# Mutations in a nanobody directed at a Sphingomonas cell wall hydrolase

The target was a cell wall hydrolase from Sphingomonas.

Target sequence: MTKRRSIVMRVLIVAAGVFGAQAATAAVPAADTPPITVAAATDPQEVECMAKAIVREAGNQPERGQVAIAQVIRTRMKSGRFAPSACGVVKQRGQFFDPDAYNPSRTTSRWTNAIRIATETLNGLGEEVAPGALFFRSARATLKQRIRIVQIADHIFYR

Starting nanobody (VHH), numbered sequentially like the target: EVQLVESGGGLVQPGGSLRLSCVGSGRFTSADIFGWYRQAPGQEPEFLARIESSGSTNYADSVKGRFTISRDLAKSTVYLQMDYLKPEDTAVYYCNALHLSEYRFAWGQGTQVTVSS

Co-folded model of the target and the binder:
Amino acid sequence: MTKRRSIVMRVLIVAAGVFGAQAATAAVPAADTPPITVAAATDPQEVECMAKAIVREAGNQPERGQVAIAQVIRTRMKSGRFAPSACGVVKQRGQFFDPDAYNPSRTTSRWTNAIRIATETLNGLGEEVAPGALFFRSARATLKQRIRIVQIADHIFYR
Amino acid sequence: EVQLVESGGGLVQPGGSLRLSCVGSGRFTSADIFGWYRQAPGQEPEFLARIESSGSTNYADSVKGRFTISRDLAKSTVYLQMDYLKPEDTAVYYCNALHLSEYRFAWGQGTQVTVSS
């Protein structure tokens, strides 16, 4: 039996069509399979929901600002205070928007960059640019009862 | 199923160079994006470099000017040339690949790089 690289699914993750197969072996540094390889959480719908949020909220912002938006969504997913999935976080009433009703052009560099950022972020990759941030607003507005973490271009990120 | 295989790691002295290779197979003989990451024990994975199918490249500030990503399409291979290596570069190095239209993502198993006198 060969060592599996993902759960059961490739790590990519989750989707049944995702795994294809599920097995693994005693190979090479068997002791240290990287955590990233195991948790390929690349459900296509999760990637799309996060990418849509990136494009809509930060499509005209520098990459660090786009990464920060993706990381807010990931931090919410893990916090226990919000939905446990990216699509759930984006769909929560009063938070973002209905991603099923938003259909940005898929042939732009803006979209392909957003897909890459979303995929990397959902797999735990990328430099953390707004540690612990759960909220963000236009730099023209302020959340007075939140701890300000960082401003990246036109957005201020808060805990 | 093995999809990406890294090689070229090893022990090297400070100031030395190494070239890592990542060979793709199956659906990853090509991809929209190839990247290199590294992970030292007890640390989060660190992005190093990526190359897109267009040939466009990006580097982390920590390695810019010392590391170079490139590819050989005929060999389905992506390279990371690492120059002026420092003890802080000691880590397991991983390549990865992404197909955007399918949201397929794969990692290699990693290759150890140790920079020590």

All structures and binding effects are computed predictions, and experiments might show otherwise.

1. Mutation of binder Tyr103 to Glu, in CDR3, weakened predicted binding. The tyrosine had rested against target Pro44, Glu48 and Ile115, whereas the variant could not be placed reliably. Losing the ring and bringing a negative charge near target Glu48 were both plausible causes.

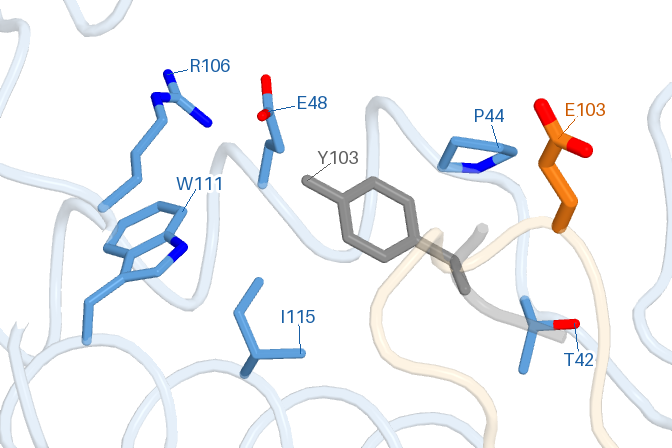
Binder Tyr103 to Glu, with the old side chain in gray, the new one in orange and target residues, including Pro44, Glu48 and Ile115, in blue. Only one of the repeated predictions is pictured each time, with dashes for its possible hydrogen bonds; the description keeps to bonds found in a majority of the models.

2. Ser54 to Asp in CDR2, combined with Phe105 to Ile in CDR3, left predicted binding about the same. Position 54 had no steady target contact with either side chain. Phe105 had touched target Thr42, Thr119, Asn123 and Leu125, while the smaller isoleucine kept only Thr119 in a shifted pose. The contacts did not explain why this loss was tolerated, and the starting design remained the incumbent.

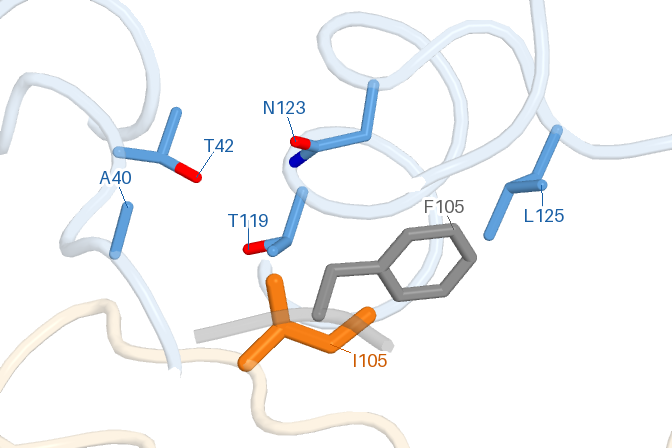
Binder Phe105 to Ile, with target Thr42, Thr119, Asn123 and Leu125.

3. Changing Arg50 to Ile in CDR2 gave a poorer predicted binder. The arginine had formed a salt bridge with target Glu63 and lain against target Arg116, despite their like charges. The variant's placement was uncertain, but isoleucine may have suited this polar patch poorly because its side chain cannot form hydrogen bonds.

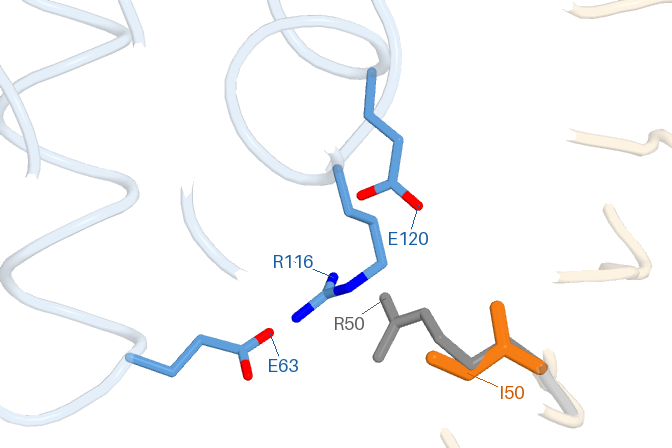
Binder Arg50 to Ile, with target Glu63, Arg116 and Glu120.

4. The CDR3 pair Leu98 to Trp and Tyr103 to Met was expected to reduce affinity. Leu98 had sat against target Arg116 and Thr119, and Tyr103 against target Pro44, Glu48 and Ile115. No dependable pose emerged for the variant. Crowding by tryptophan or loss of the tyrosine ring could have been responsible, and the two effects could not be separated.

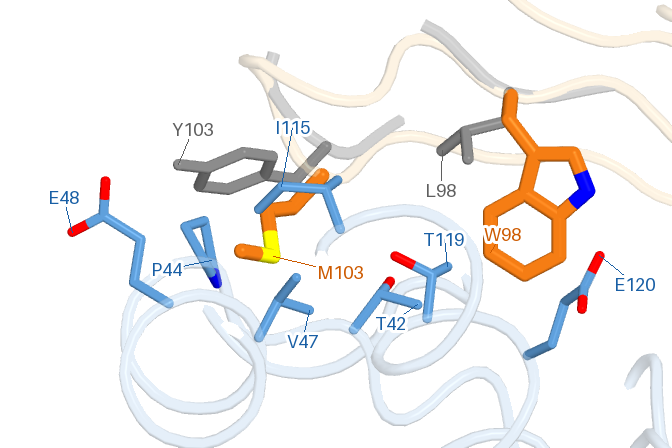
Binder Leu98 to Trp and Tyr103 to Met, with target Pro44, Glu48, Ile115 and Thr119.

5. With Ala31 to Ser in CDR1 and Asn58 to His in CDR2, predicted binding was stronger. The pose shifted, but neither position touched the target steadily before or after, so direct contacts did not explain the gain or single out either mutation. Both were carried forward in the new incumbent.

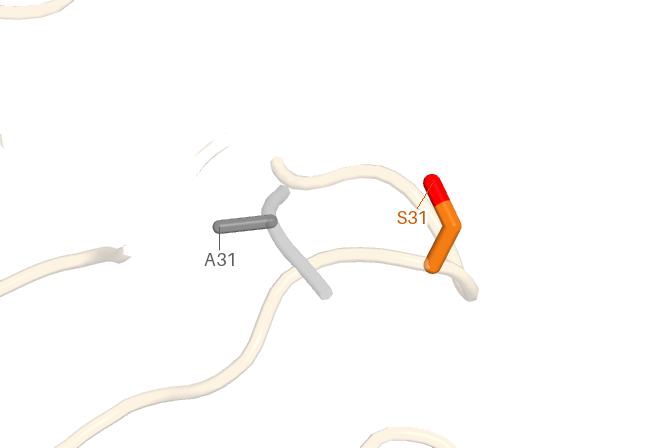
Binder Ala31 to Ser, with no target residue near enough to be drawn.

6. The variant carrying Tyr103 to His was a poorer predicted binder than the new incumbent. There, the tyrosine had contacted target Pro44, Val47, Glu48 and Ile115 and hydrogen-bonded to Glu48. The smaller, more polar histidine probably filled this largely nonpolar site less well, although no reliable pose was available to show it.

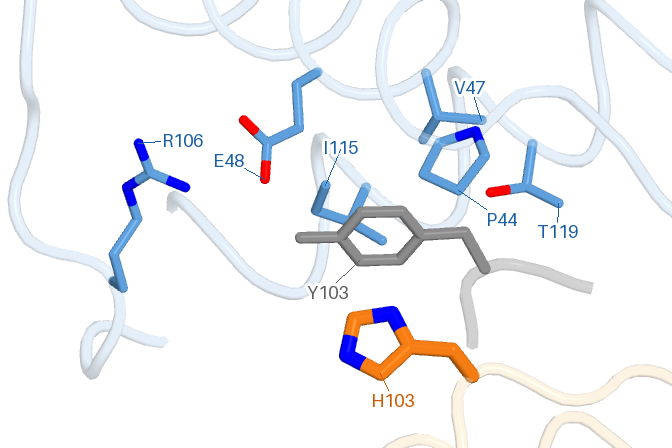
Binder Tyr103 to His, with target Pro44, Val47, Glu48 and Ile115.

7. Mutation of Leu98 to Gly in CDR3 made predicted binding much weaker. Glycine removed the side chain that had lain against target Arg116 and Thr119, and the binder's position became uncertain. Lost nonpolar contact with the target helix and a more flexible binder backbone were likely contributors.

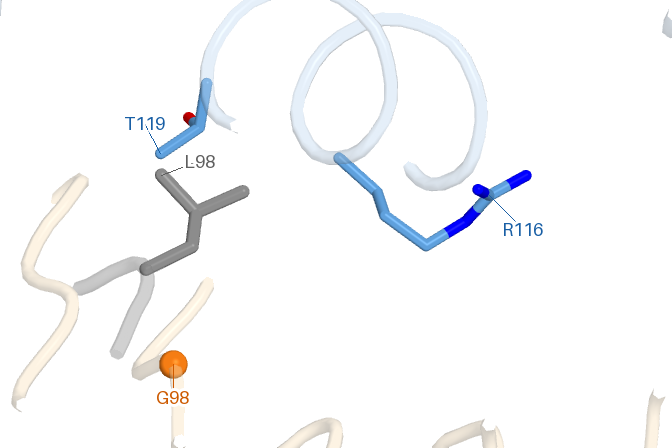
Binder Leu98 to Gly, with target Arg116 and Thr119.

8. Phe34 to His in CDR1 was expected to enhance affinity greatly. Neither ring made steady contact with the target, leaving the gain without a direct explanation. Because the pose shifted, an indirect effect on how the nanobody presented its binding face was possible. This variant became the incumbent, adding His34 to Ser31 and His58.

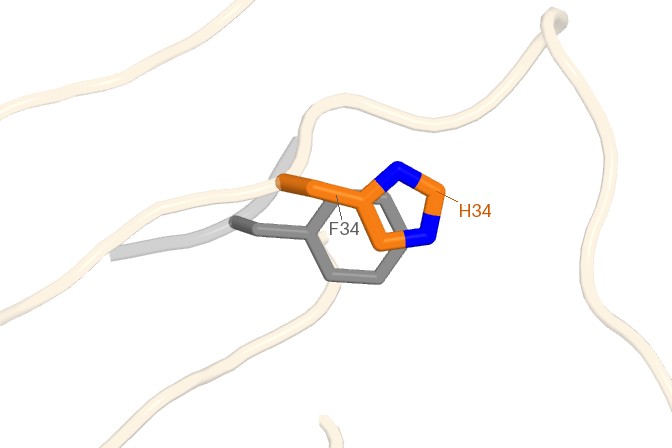
Binder Phe34 to His, with no target residue near enough to be drawn.

9. Changing Arg50 to Tyr produced a better predicted binder. The salt bridge to target Glu63 disappeared, as did the like-charge pairing with target Arg116. The tyrosine instead lay along target Thr112, Asn113 and Arg116, hydrogen-bonding to both the backbone and side chain of Asn113. As the pose shifted, binder Ile33, Tyr37 and Phe47 gained packing against target Thr112, Glu120 and Arg116, respectively, while binder Tyr94 lost target Pro35 and binder Leu100 lost target Thr112. Given the earlier isoleucine result, the benefit may have come from removing the charge while keeping a polar group. Tyr50 was carried forward.

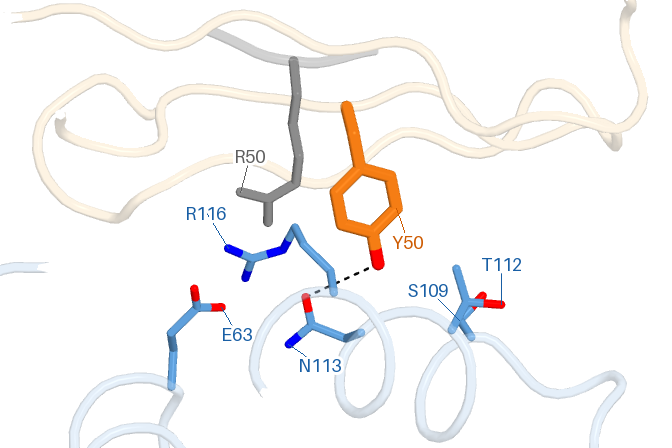
Binder Arg50 to Tyr, with target Glu63, Thr112, Asn113 and Arg116.

10. Ser54 to Asp and Phe105 to Ile, applied together to this incumbent, made predicted binding much weaker. Ser54 had still lacked a steady contact, whereas Phe105 had been resting on target Thr119, Glu120 and Leu125. The variant had no well-defined placement. The same pair had been neutral in variant 2, which suggested that its effect depended on the intervening mutations and pose changes.

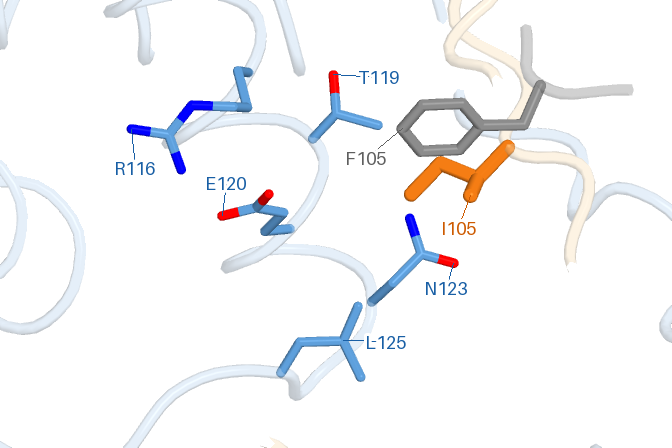
Binder Phe105 to Ile, with target Thr119, Glu120 and Leu125.

11. Phe105 to Ile alone also gave a much poorer predicted binder. The complex again could not be modelled with confidence, and the large loss evidently did not require binder Asp54. In the incumbent's pose, the broad phenyl ring probably spanned target Thr119, Glu120 and Leu125 in a way that a shorter, branched side chain could not.

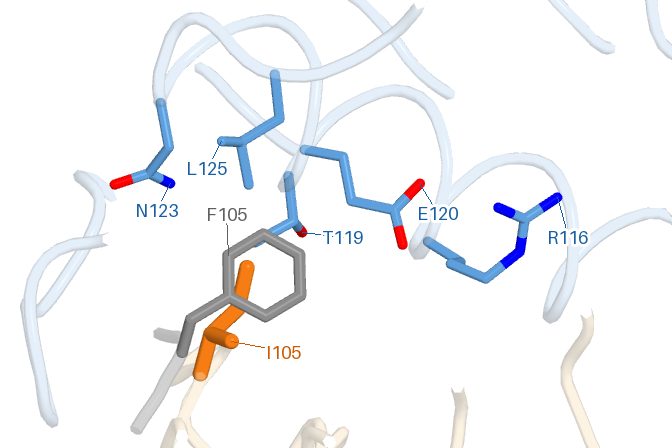
Binder Phe105 to Ile, with target Arg116, Thr119, Glu120, Asn123 and Leu125.

12. Combining Tyr50 to Ser in CDR2 with Leu100 to Ile in CDR3 was expected to reduce affinity. Serine only grazed target Asn113 and Arg116 and lacked the tyrosine's hydrogen bonds, while isoleucine settled against target Ile115, which leucine had scarcely reached. In the shifted pose, binder Ile33 met target Arg116, and binder Pro45 gained a backbone hydrogen bond with target Gly126. However, binder His58 lost a hydrogen bond it had by then acquired to target Glu63, and binder Glu46 approached the like-charged target Glu127. The decline could not be assigned to either mutation alone.

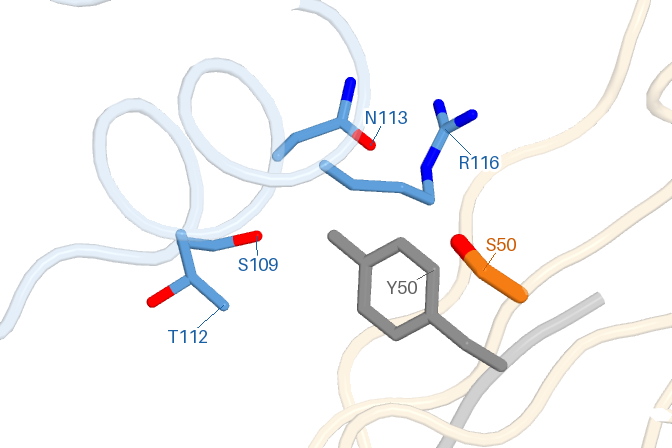
Binder Tyr50 to Ser, with target Ser109, Thr112, Asn113 and Arg116.

13. After mutation of Tyr103 to Ala, predicted binding was far weaker. No trustworthy pose was obtained. A methyl group presumably could not cover target Pro44, Val47 and Ile115 as the ring had, and it offered no replacement for the hydrogen bond to target Glu48.

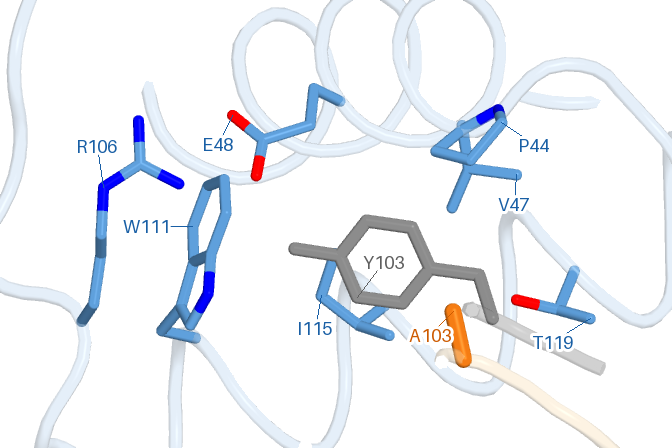
Binder Tyr103 to Ala, with target Pro44, Val47, Glu48 and Ile115.

14. Tyr50 to Asn left expected affinity essentially unchanged. Asparagine made only glancing contact with target Asn113 and Arg116, and binder Tyr94 regained target Pro35. The tyrosine's packing and hydrogen bonds therefore appeared dispensable, consistent with a neutral, polar side chain being the main preference near target Arg116. The incumbent kept Tyr50.

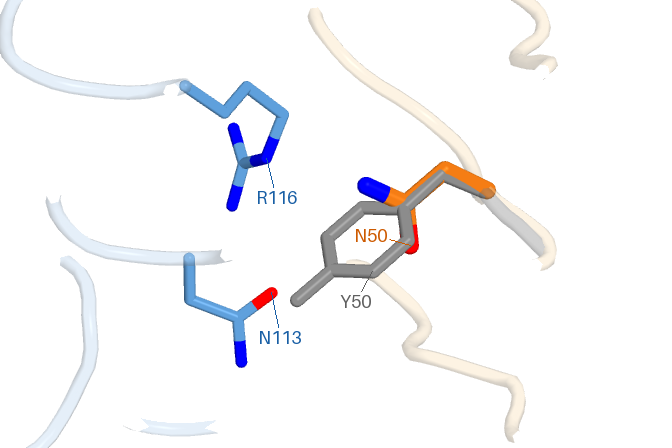
Binder Tyr50 to Asn, with target Asn113 and Arg116.

15. Tyr103 to His, made in the current incumbent, yielded a much poorer predicted binder. Histidine still touched target Pro44, Val47 and Ile115 and hydrogen-bonded to Glu48, but no longer packed against that glutamate. The pose shifted, with loss of packing between binder His58 and target Asn113 and between binder Val92 and target Thr33. Binder Tyr94 also lost its hydrogen bond to the backbone of target Pro34. The shorter ring may have reached its site only at the expense of contacts elsewhere.

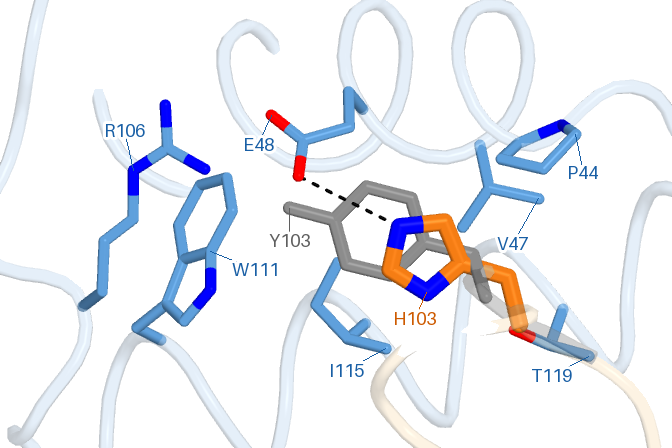
Binder Tyr103 to His, with target Pro44, Val47, Glu48, Trp111 and Ile115.

The best design overall was variant 9, which carried Ala31 to Ser, Phe34 to His, Arg50 to Tyr and Asn58 to His. Its predicted binding was much stronger than that of the starting nanobody, and its interface was modelled with confidence.

Final sequence: EVQLVESGGGLVQPGGSLRLSCVGSGRFTSSDIHGWYRQAPGQEPEFLAYIESSGSTHYADSVKGRFTISRDLAKSTVYLQMDYLKPEDTAVYYCNALHLSEYRFAWGQGTQVTVSS

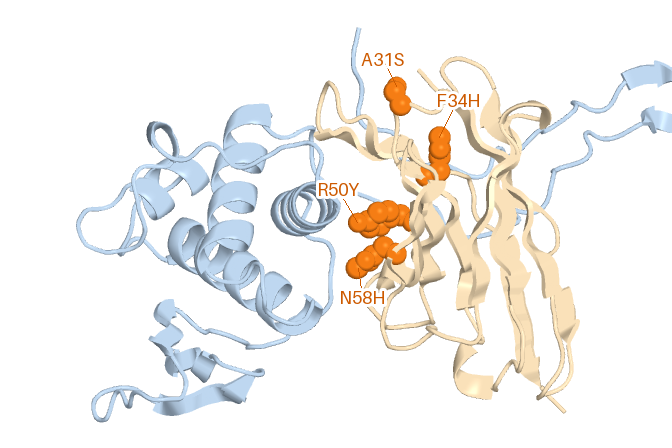
The whole final complex, with the target in pale blue, the binder in pale orange and the side chains that differ from the start as orange spheres.

Taken together, the predictions favored a binder that covered the target helix from Thr112 to Glu120, and its flanking residues, with nonpolar and aromatic CDR3 side chains. Binder Leu98 lay against target Arg116 and Thr119, and binder Phe105 against target Thr119, Glu120 and Leu125. Binder Tyr103 supplied both a ring for target Pro44, Val47 and Ile115 and a hydrogen bond to target Glu48. The framework contributed Tyr37 at target Glu120, and Pro45 and Trp107 at target Ile36 and Leu125, although these positions were never varied.

At binder position 50, the predictions favored a neutral, polar residue, with tyrosine and asparagine performing alike. They also favored His34, which had no steady target contact, and the pair of Ser31 and His58, the latter ultimately hydrogen-bonding to target Glu63 and Asn113. They disfavored smaller or acidic replacements for binder Tyr103, glycine at 98, isoleucine at 50 and, once the other mutations were in place, isoleucine at 105.